User: The target is a HEAT repeat domain-containing protein from a Planctomycetaceae bacterium: MKIKAREAAERGLDDKSASVRIALARALCHLEHPEKALPVLINELKTGNQWERLQAAIVLDEIDEQARPVLEQMRVGLEFQEGFNARGKYRVRVMNRALNQLEGTNRTVQ

The starting design is a 68-residue minibinder: SLEGMSLDELYDEFDRLIRAALANNPDDVDKLNRVFDKLAEAYRAEDAGAPEEEVKAPLRAAIEILRQ

In silico complex, binder last:
């Protein structure tokens, strides 16, 4: 039942593994219950390692309009870090695409 | 076939495959590292203004790794 799946996914949002937290946040968004998922995704986008930030950015792009409540917080996904690499560049491109789609813009990034 | 795809089509295919890979097998770090090493080659060629094929070739290689 969708209610039991929702509750199980919500319980996993504080799992010790970032990959598990992101996967369950994604599952909640697919069940059309993004409310508890969005803060988790934004936190991973802000504080995760390069893999975790990338995974969070990909989910935020995938869910499109469901991400609108955190649109301004998604801008942290455009920030480069010291040691810029292909993972970081790809994250920035994914996040730029997501923001362009939500805002109806066509900004470019390097 | 990948050989007939434009650069934009190759990036779109990459996006589709990496999303699936991270959703299904995020723990396959060695494969993901190989994929992003190839993406890094494509990005460096792009930044250097290299001929389009020098960007496409490593991008196709990244896609082939994801398809394995």
């Amino acid at each position: 039942m969708k209610i039991k799946a929702r509750e199980a996914a919500e319980r996993g949002l504080d799992d010790k593994s970032a990959s598990v937290r992101i996967a369950l946040a994604r599952a909640l968004c697919h069940l059309e219950h993004p409310e508890k998922a969005l803060p988790v995704l934004i936190n991973e986008l802000k504080t995760g390692n390069q893999w975790e930030r990338l995974q969070a950015a990909i989910v935020l792009d995938e869910i499109d309009e469901q991400a609108r409540p955190v649109l301004e917080q998604m801008r942290v996904g455009l920030e480069f870090q010291e040691g810029f690499n292909a993972r970081g560049k790809y994250r920035v491109r994914v996040m730029n695409r997501a923001l362009n789609q939500l805002e109806g813009t066509n900004r470019t990034v390097q | 076939s990948l050989e007939g795809m434009s650069l934009d089509e190759l990036y779109d295919e990459f996006d589709r495959l990496i999303r699936a890979a991270l959703a299904n097998n995020p723990d396959d770090v060695d494969k993901l590292n190989r994929v992003f090493d190839k993406l890094a080659e494509a990005y460096r060629a792009e930044d250097a203004g290299a001929p389009e094929e020098e960007v496409k070739a490593p991008l196709r290689a990244a896609i082939e790794i994801l398809r394995q």

Where do they meet?

Advisor: Two binder helices cover a mostly helical site. Binder F14, I18, L22, L32, F36 and L39 meet a largely nonpolar patch around target W51, L54 and Y90, while charged side chains pair with target D61, K89, R93 and R97. All structures and binding changes here come from computation, not measurement.

User: Give a verdict on I18->V, A40->M and Y43->L in the binder: tighter, looser, or the same?

Advisor: Far looser, by prediction. In the parent sequence, the best design so far, I18 rests on target Y90, A40 grazes target A86, and Y43 lies against target A86, K89 and R93. The mutant cannot be placed reliably; shrinking two packing residues may be why.

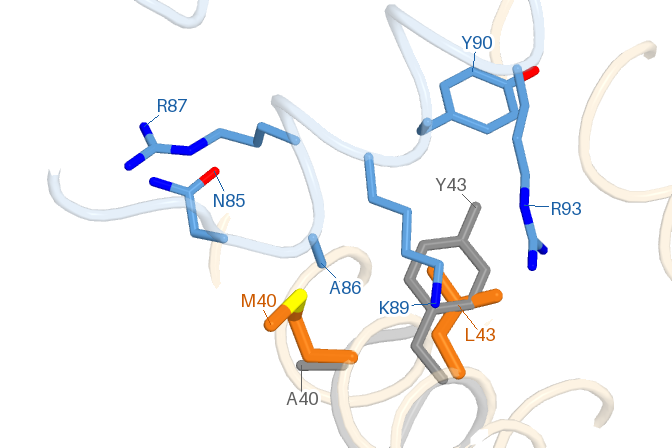
Y43->L and A40->M laid onto the parent's pose near target A86, K89 and R93, with old side chains gray, new ones orange and target residues blue. Each close-up shows one of several predicted models, with close polar atoms joined by dashes; the discussion ignores those that don't recur across predictions.

User: Is P26->S with F36->V likely to hurt the interaction?

Advisor: Yes, it is predicted to hurt badly. Loop residue P26 only brushes target S19 and Q55, but F36, in helix 2, nestles among target W51, L54, A86, R87 and Y90. No dependable pose emerges, perhaps because valine cannot fill that space.

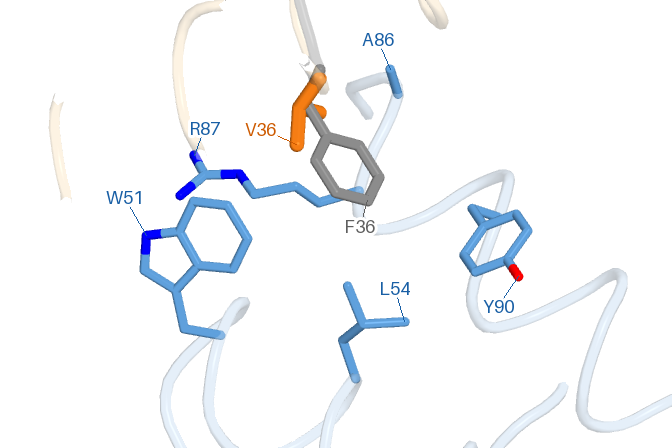
F36->V laid onto the parent's pose among target W51, L54, R87 and Y90.

User: In which direction do F14->N, D15->V and L32->H push binding?

Advisor: Steeply downward in the prediction. Binder F14 and L32 normally touch target Y90 and W51, respectively, while D15 hydrogen-bonds to target Y90 and pairs with target R97. The mutant's placement is uncertain, but it puts polar groups where nonpolar ones pack and removes the acid.

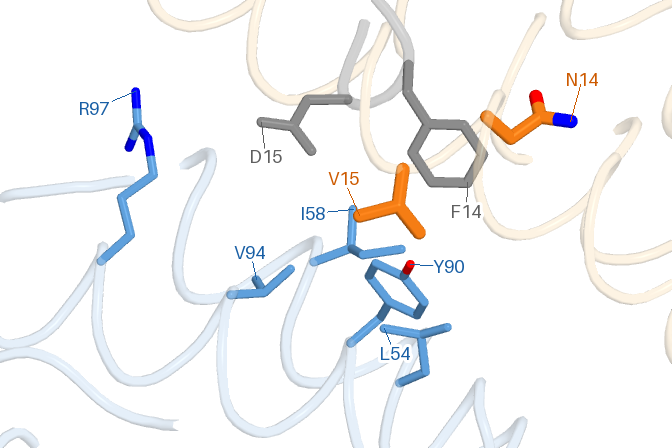
D15->V and F14->N near target Y90 and R97.

User: Does the mutant with D15->P, F36->Y and E46->K bind more tightly or more loosely than the parent sequence?

Advisor: Much more loosely, as modelled, with no settled pose. Proline may distort helix 1, tyrosine adds a hydroxyl to F36's close packing, and lysine reverses the charge that pairs E46 with target R93. Any of these could contribute.

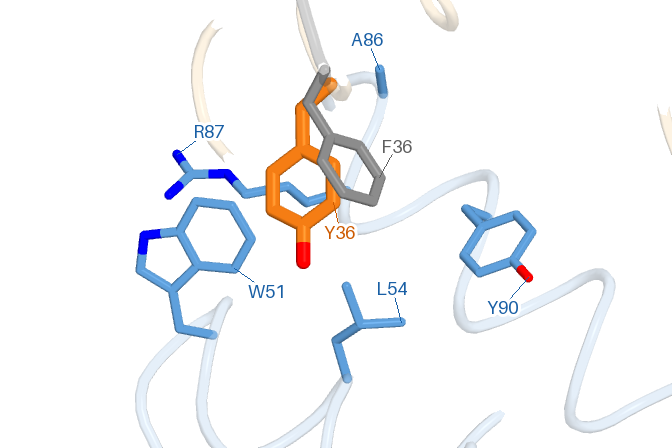
F36->Y laid onto the parent's pose beside target W51, L54 and Y90.

User: How does L32->W with Y43->W change binding?

Advisor: It severely erodes predicted binding. Binder L32 sits against target W51, and Y43 against target A86, K89 and R93. The larger rings may not fit along helix 2, though without a trustworthy pose that remains a guess.

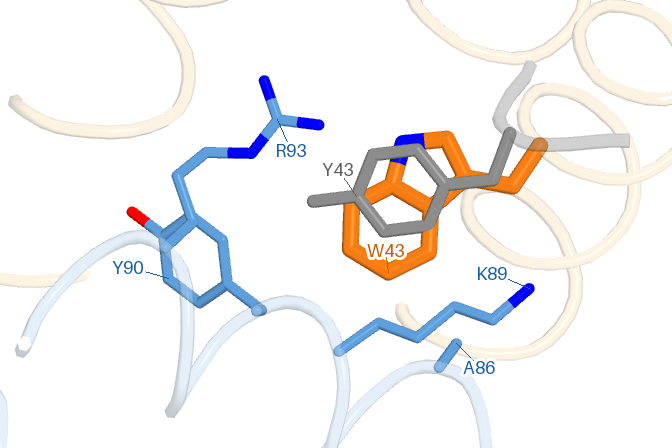
Y43->W beside target A86, K89 and R93.

User: Evaluate D15->Q with L39->Y: better binder, worse, or equivalent?

Advisor: A far worse binder, computationally, with no clear placement. Both original residues touch target Y90. Neutral glutamine cannot keep D15's salt bridge to target R97, and tyrosine may crowd the space L39 occupies. The starting design remains the parent sequence.

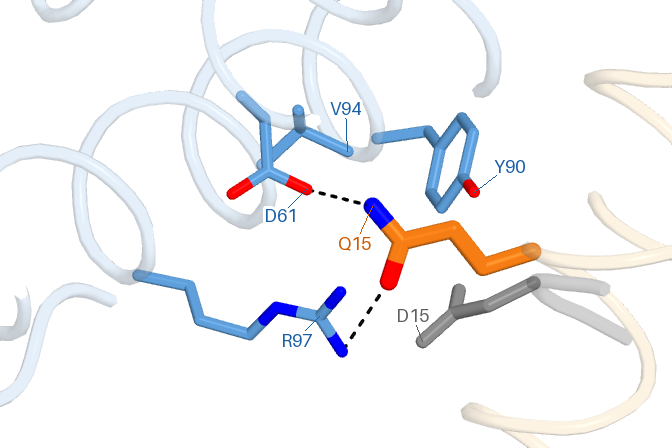
D15->Q near target D61, Y90 and R97.

User: Tighter, looser, or the same with D27->Y and A40->D?

Advisor: Tighter, the prediction says. In the binder's loop, D27 has no lasting contact, whereas Y27 reaches target W51. In helix 2, D40 sits against target A86, which alanine only grazes, although binder R19 leaves target E62. Added packing plausibly helps, but neither mutation is tested alone. Both carry forward.

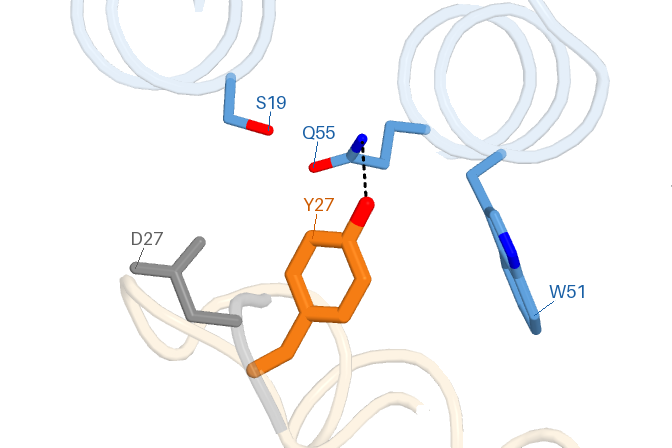
D27->Y near target S19, W51 and Q55.

User: Are I18->S, L22->M and L39->N likely to hurt?

Advisor: Yes, a large loss is expected. Binder I18 and L39 flank target Y90, L39 also touches target A86, and L22 meets target L54. The mutant has no reliable pose; small polar side chains probably cover that aromatic ring poorly.

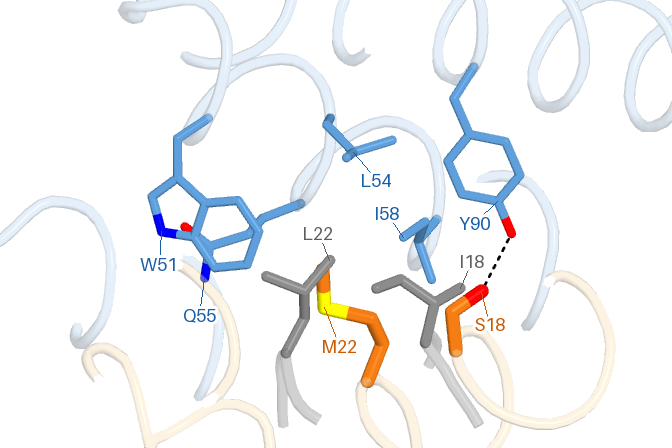
L22->M and I18->S near target L54, I58 and Y90.

User: Which way does L22->F with F36->Y push binding?

Advisor: Sharply downward, as computed. Binder L22 and F36 both touch target L54, so enlarging both could crowd it, or the new hydroxyl could be buried without a partner. No convincing pose settles this, but both mutants containing F36->Y fare badly.

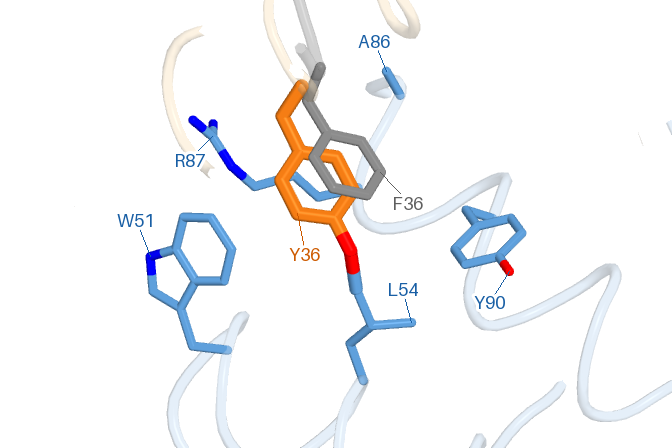
F36->Y among target W51, L54, A86 and Y90.

User: With N33->E, D47->E and A48->S, does the binder hold more tightly or more loosely?

Advisor: More tightly than the parent sequence, by prediction. Binder E47 keeps the salt bridge to target K89 and, being longer, also reaches target F84, as binder D40 and R44 now do. E33 gives up asparagine's hydrogen bond to target R87 and skims target W51, while position 48 has no steady contact either way. The new packing may explain the gain. All three carry forward.

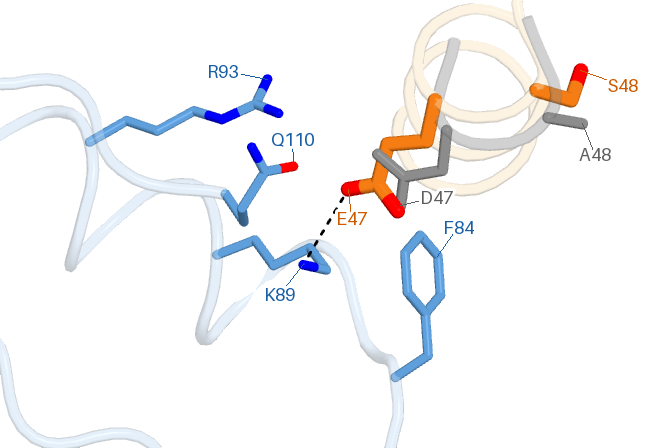
D47->E and A48->S with target F84, K89 and R93.

User: Briefly, what do A20->E and L22->F do to binding?

Advisor: They boost predicted binding. In helix 1, L22 lies against target L54, whereas F22 spans target W51, L54, Q55 and I58, keeping its backbone hydrogen bond to Q55. Position 20 makes no steady contact before or after.

Elsewhere, binder I18 gains target I58, N25 gains target V20, and R19 pairs with target D61, while D40 loses a hydrogen bond to the backbone of target A86. The ring's broader coverage is the likeliest cause, which also casts suspicion on F36->Y in the earlier pairing. A20->E and L22->F both join the parent sequence.

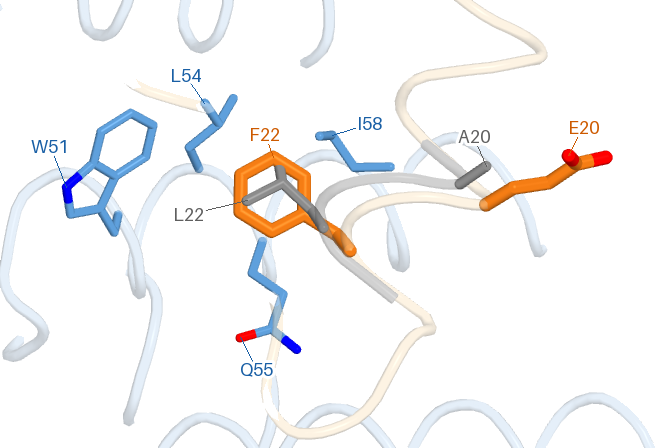
L22->F and A20->E with target W51, L54, Q55 and I58.

User: Evaluate L32->I, F36->N and E46->M: better, worse, or equivalent?

Advisor: Far worse in the model, with no dependable pose. The mutant reshapes the side chain against target W51, replaces the central ring with a small amide, and removes the acid facing target R93. Every mutant altering F36 fares badly, though always alongside other mutations.

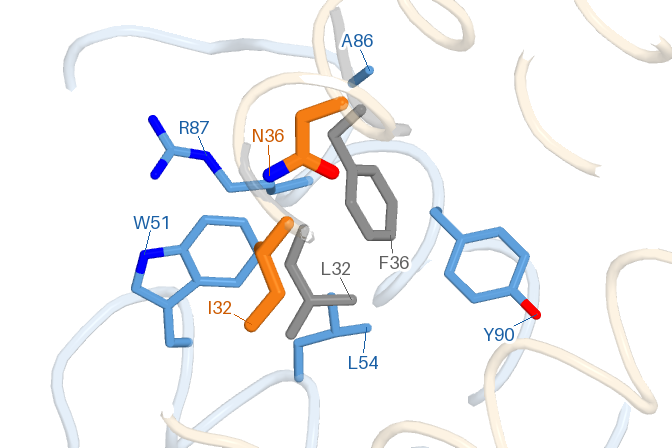
F36->N and L32->I laid onto the parent's pose near target W51, L54 and Y90.

User: What is the verdict on F14->Y with L39->K?

Advisor: Much looser predicted binding. Binder F14 touches target Y90, and L39 touches target A86 and Y90. The new contacts are uncertain, but burying lysine there, near the positive target R93, would probably be costly. The added hydroxyl may matter too.

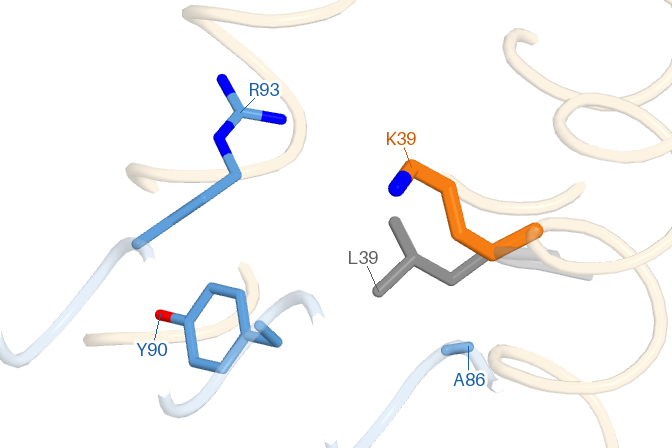
L39->K beside target A86, Y90 and R93.

User: Would F22->A with N25->M harm the interaction?

Advisor: Yes, it is expected to. Binder A22 keeps the backbone hydrogen bond to target Q55 and still touches target I58, but loses the ring's packing against target W51, L54 and Q55. In the loop, M25 touches target A23 as well as V20. Binder D40 regains its hydrogen bond to target A86, while R19 leaves target E62. The gains apparently cannot replace the ring.

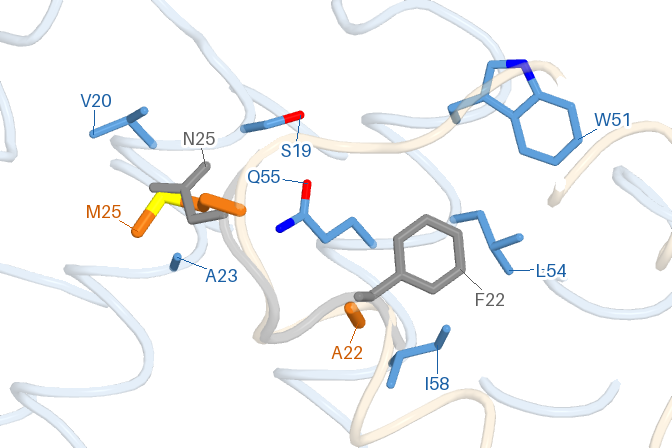
F22->A and N25->M near target V20, A23, W51 and L54.

User: In which direction do N25->S and E33->N move binding?

Advisor: Nowhere much; predicted binding stays put. Binder S25 still touches target V20 and adds hydrogen bonds to its backbone and to target S19. N33 only brushes target W51 and R87, whereas E33 by now rests against that tryptophan. The effects may cancel or simply be small. Neither mutation is kept.

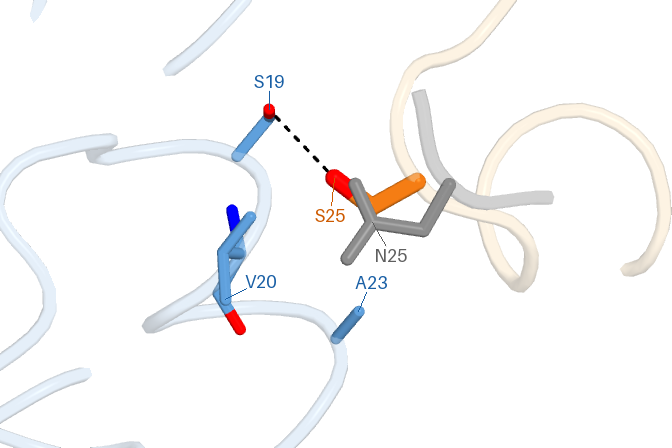
N25->S beside target S19, V20 and A23.

User: Does D40->E with E47->I bind more tightly or more loosely than the parent sequence?

Advisor: Neither; it is modelled to bind about as well. Binder position 40 shifts from target A86 to F84, and I47 trades the salt bridge with target K89 for packing against target F84 and K89. Nonpolar contact may substitute for charge pairing here. The parent sequence stays.

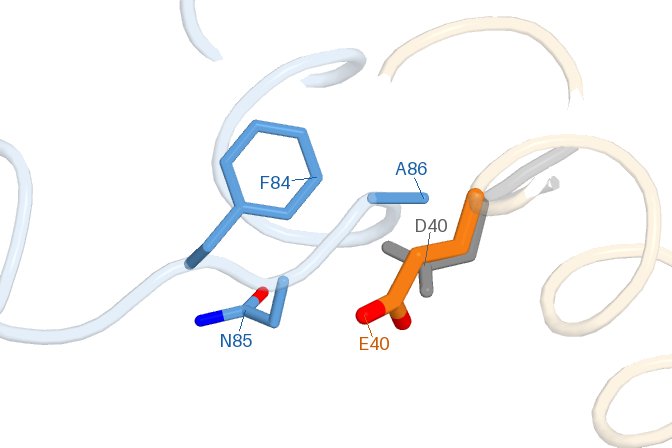
D40->E near target F84, N85 and A86.

User: How do D15->E and E47->W affect binding?

Advisor: They weaken it, by prediction. Binder E15 keeps the salt bridge to target R97 but loses the hydrogen bond to target Y90 and approaches the like-charged target D61. W47 lies against target F84 and Q110 instead of pairing with target K89. Binder I18 and R19 also lose target I58. Either mutation could be responsible, and neither is kept.

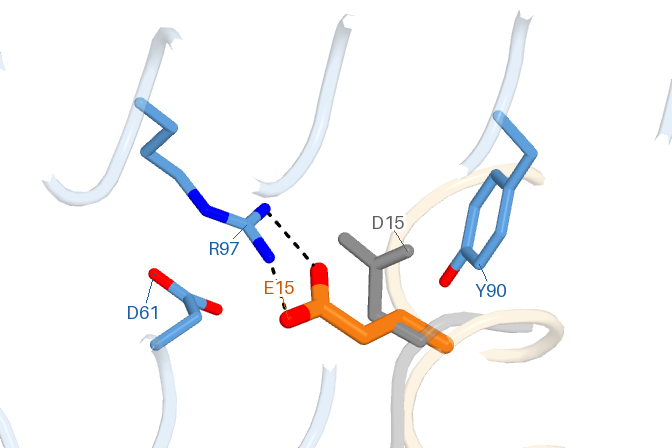
D15->E near target D61, Y90 and R97.

User: Which design is best overall?

Advisor: The one carrying A20->E, L22->F, D27->Y, N33->E, A40->D, D47->E and A48->S, which has a confidently modelled interface and is predicted to bind far better than the start: SLEGMSLDELYDEFDRLIREAFANNPYDVDKLERVFDKLDEAYRAEESGAPEEEVKAPLRAAIEILRQ

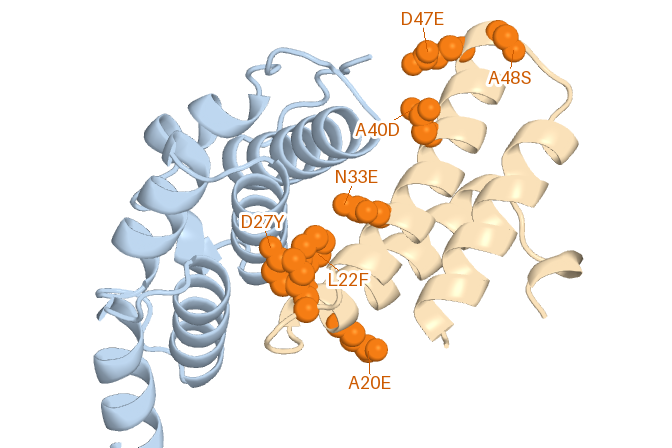
The final complex, with the target pale blue, the binder pale orange and side chains that differ from the start as orange spheres.

User: What does this target want from a binder?

Advisor: The predictions favor a close-fitting nonpolar core over target W51, L54, I58 and Y90: phenylalanine at binder positions 14, 22 and 36, with aliphatic I18, L32 and L39. Around it they favor binder Y43 against target A86, K89 and R93, a short acid at 15 linking target Y90 and R97, and salt bridges from R19 to target D61 and from E46 to target R93.

The rim looks more flexible. Binder Y27, which ends up against target S19 and Q55, accompanies a gain, and positions 25, 33, 40 and 47 accept some alternatives. Because the mutations come in groups, these individual preferences are inferences. On that basis, the predictions favor avoiding smaller or more polar core residues, any replacement of F36 or D15, loss of the acid at 46, and paired tryptophans at 32 and 43.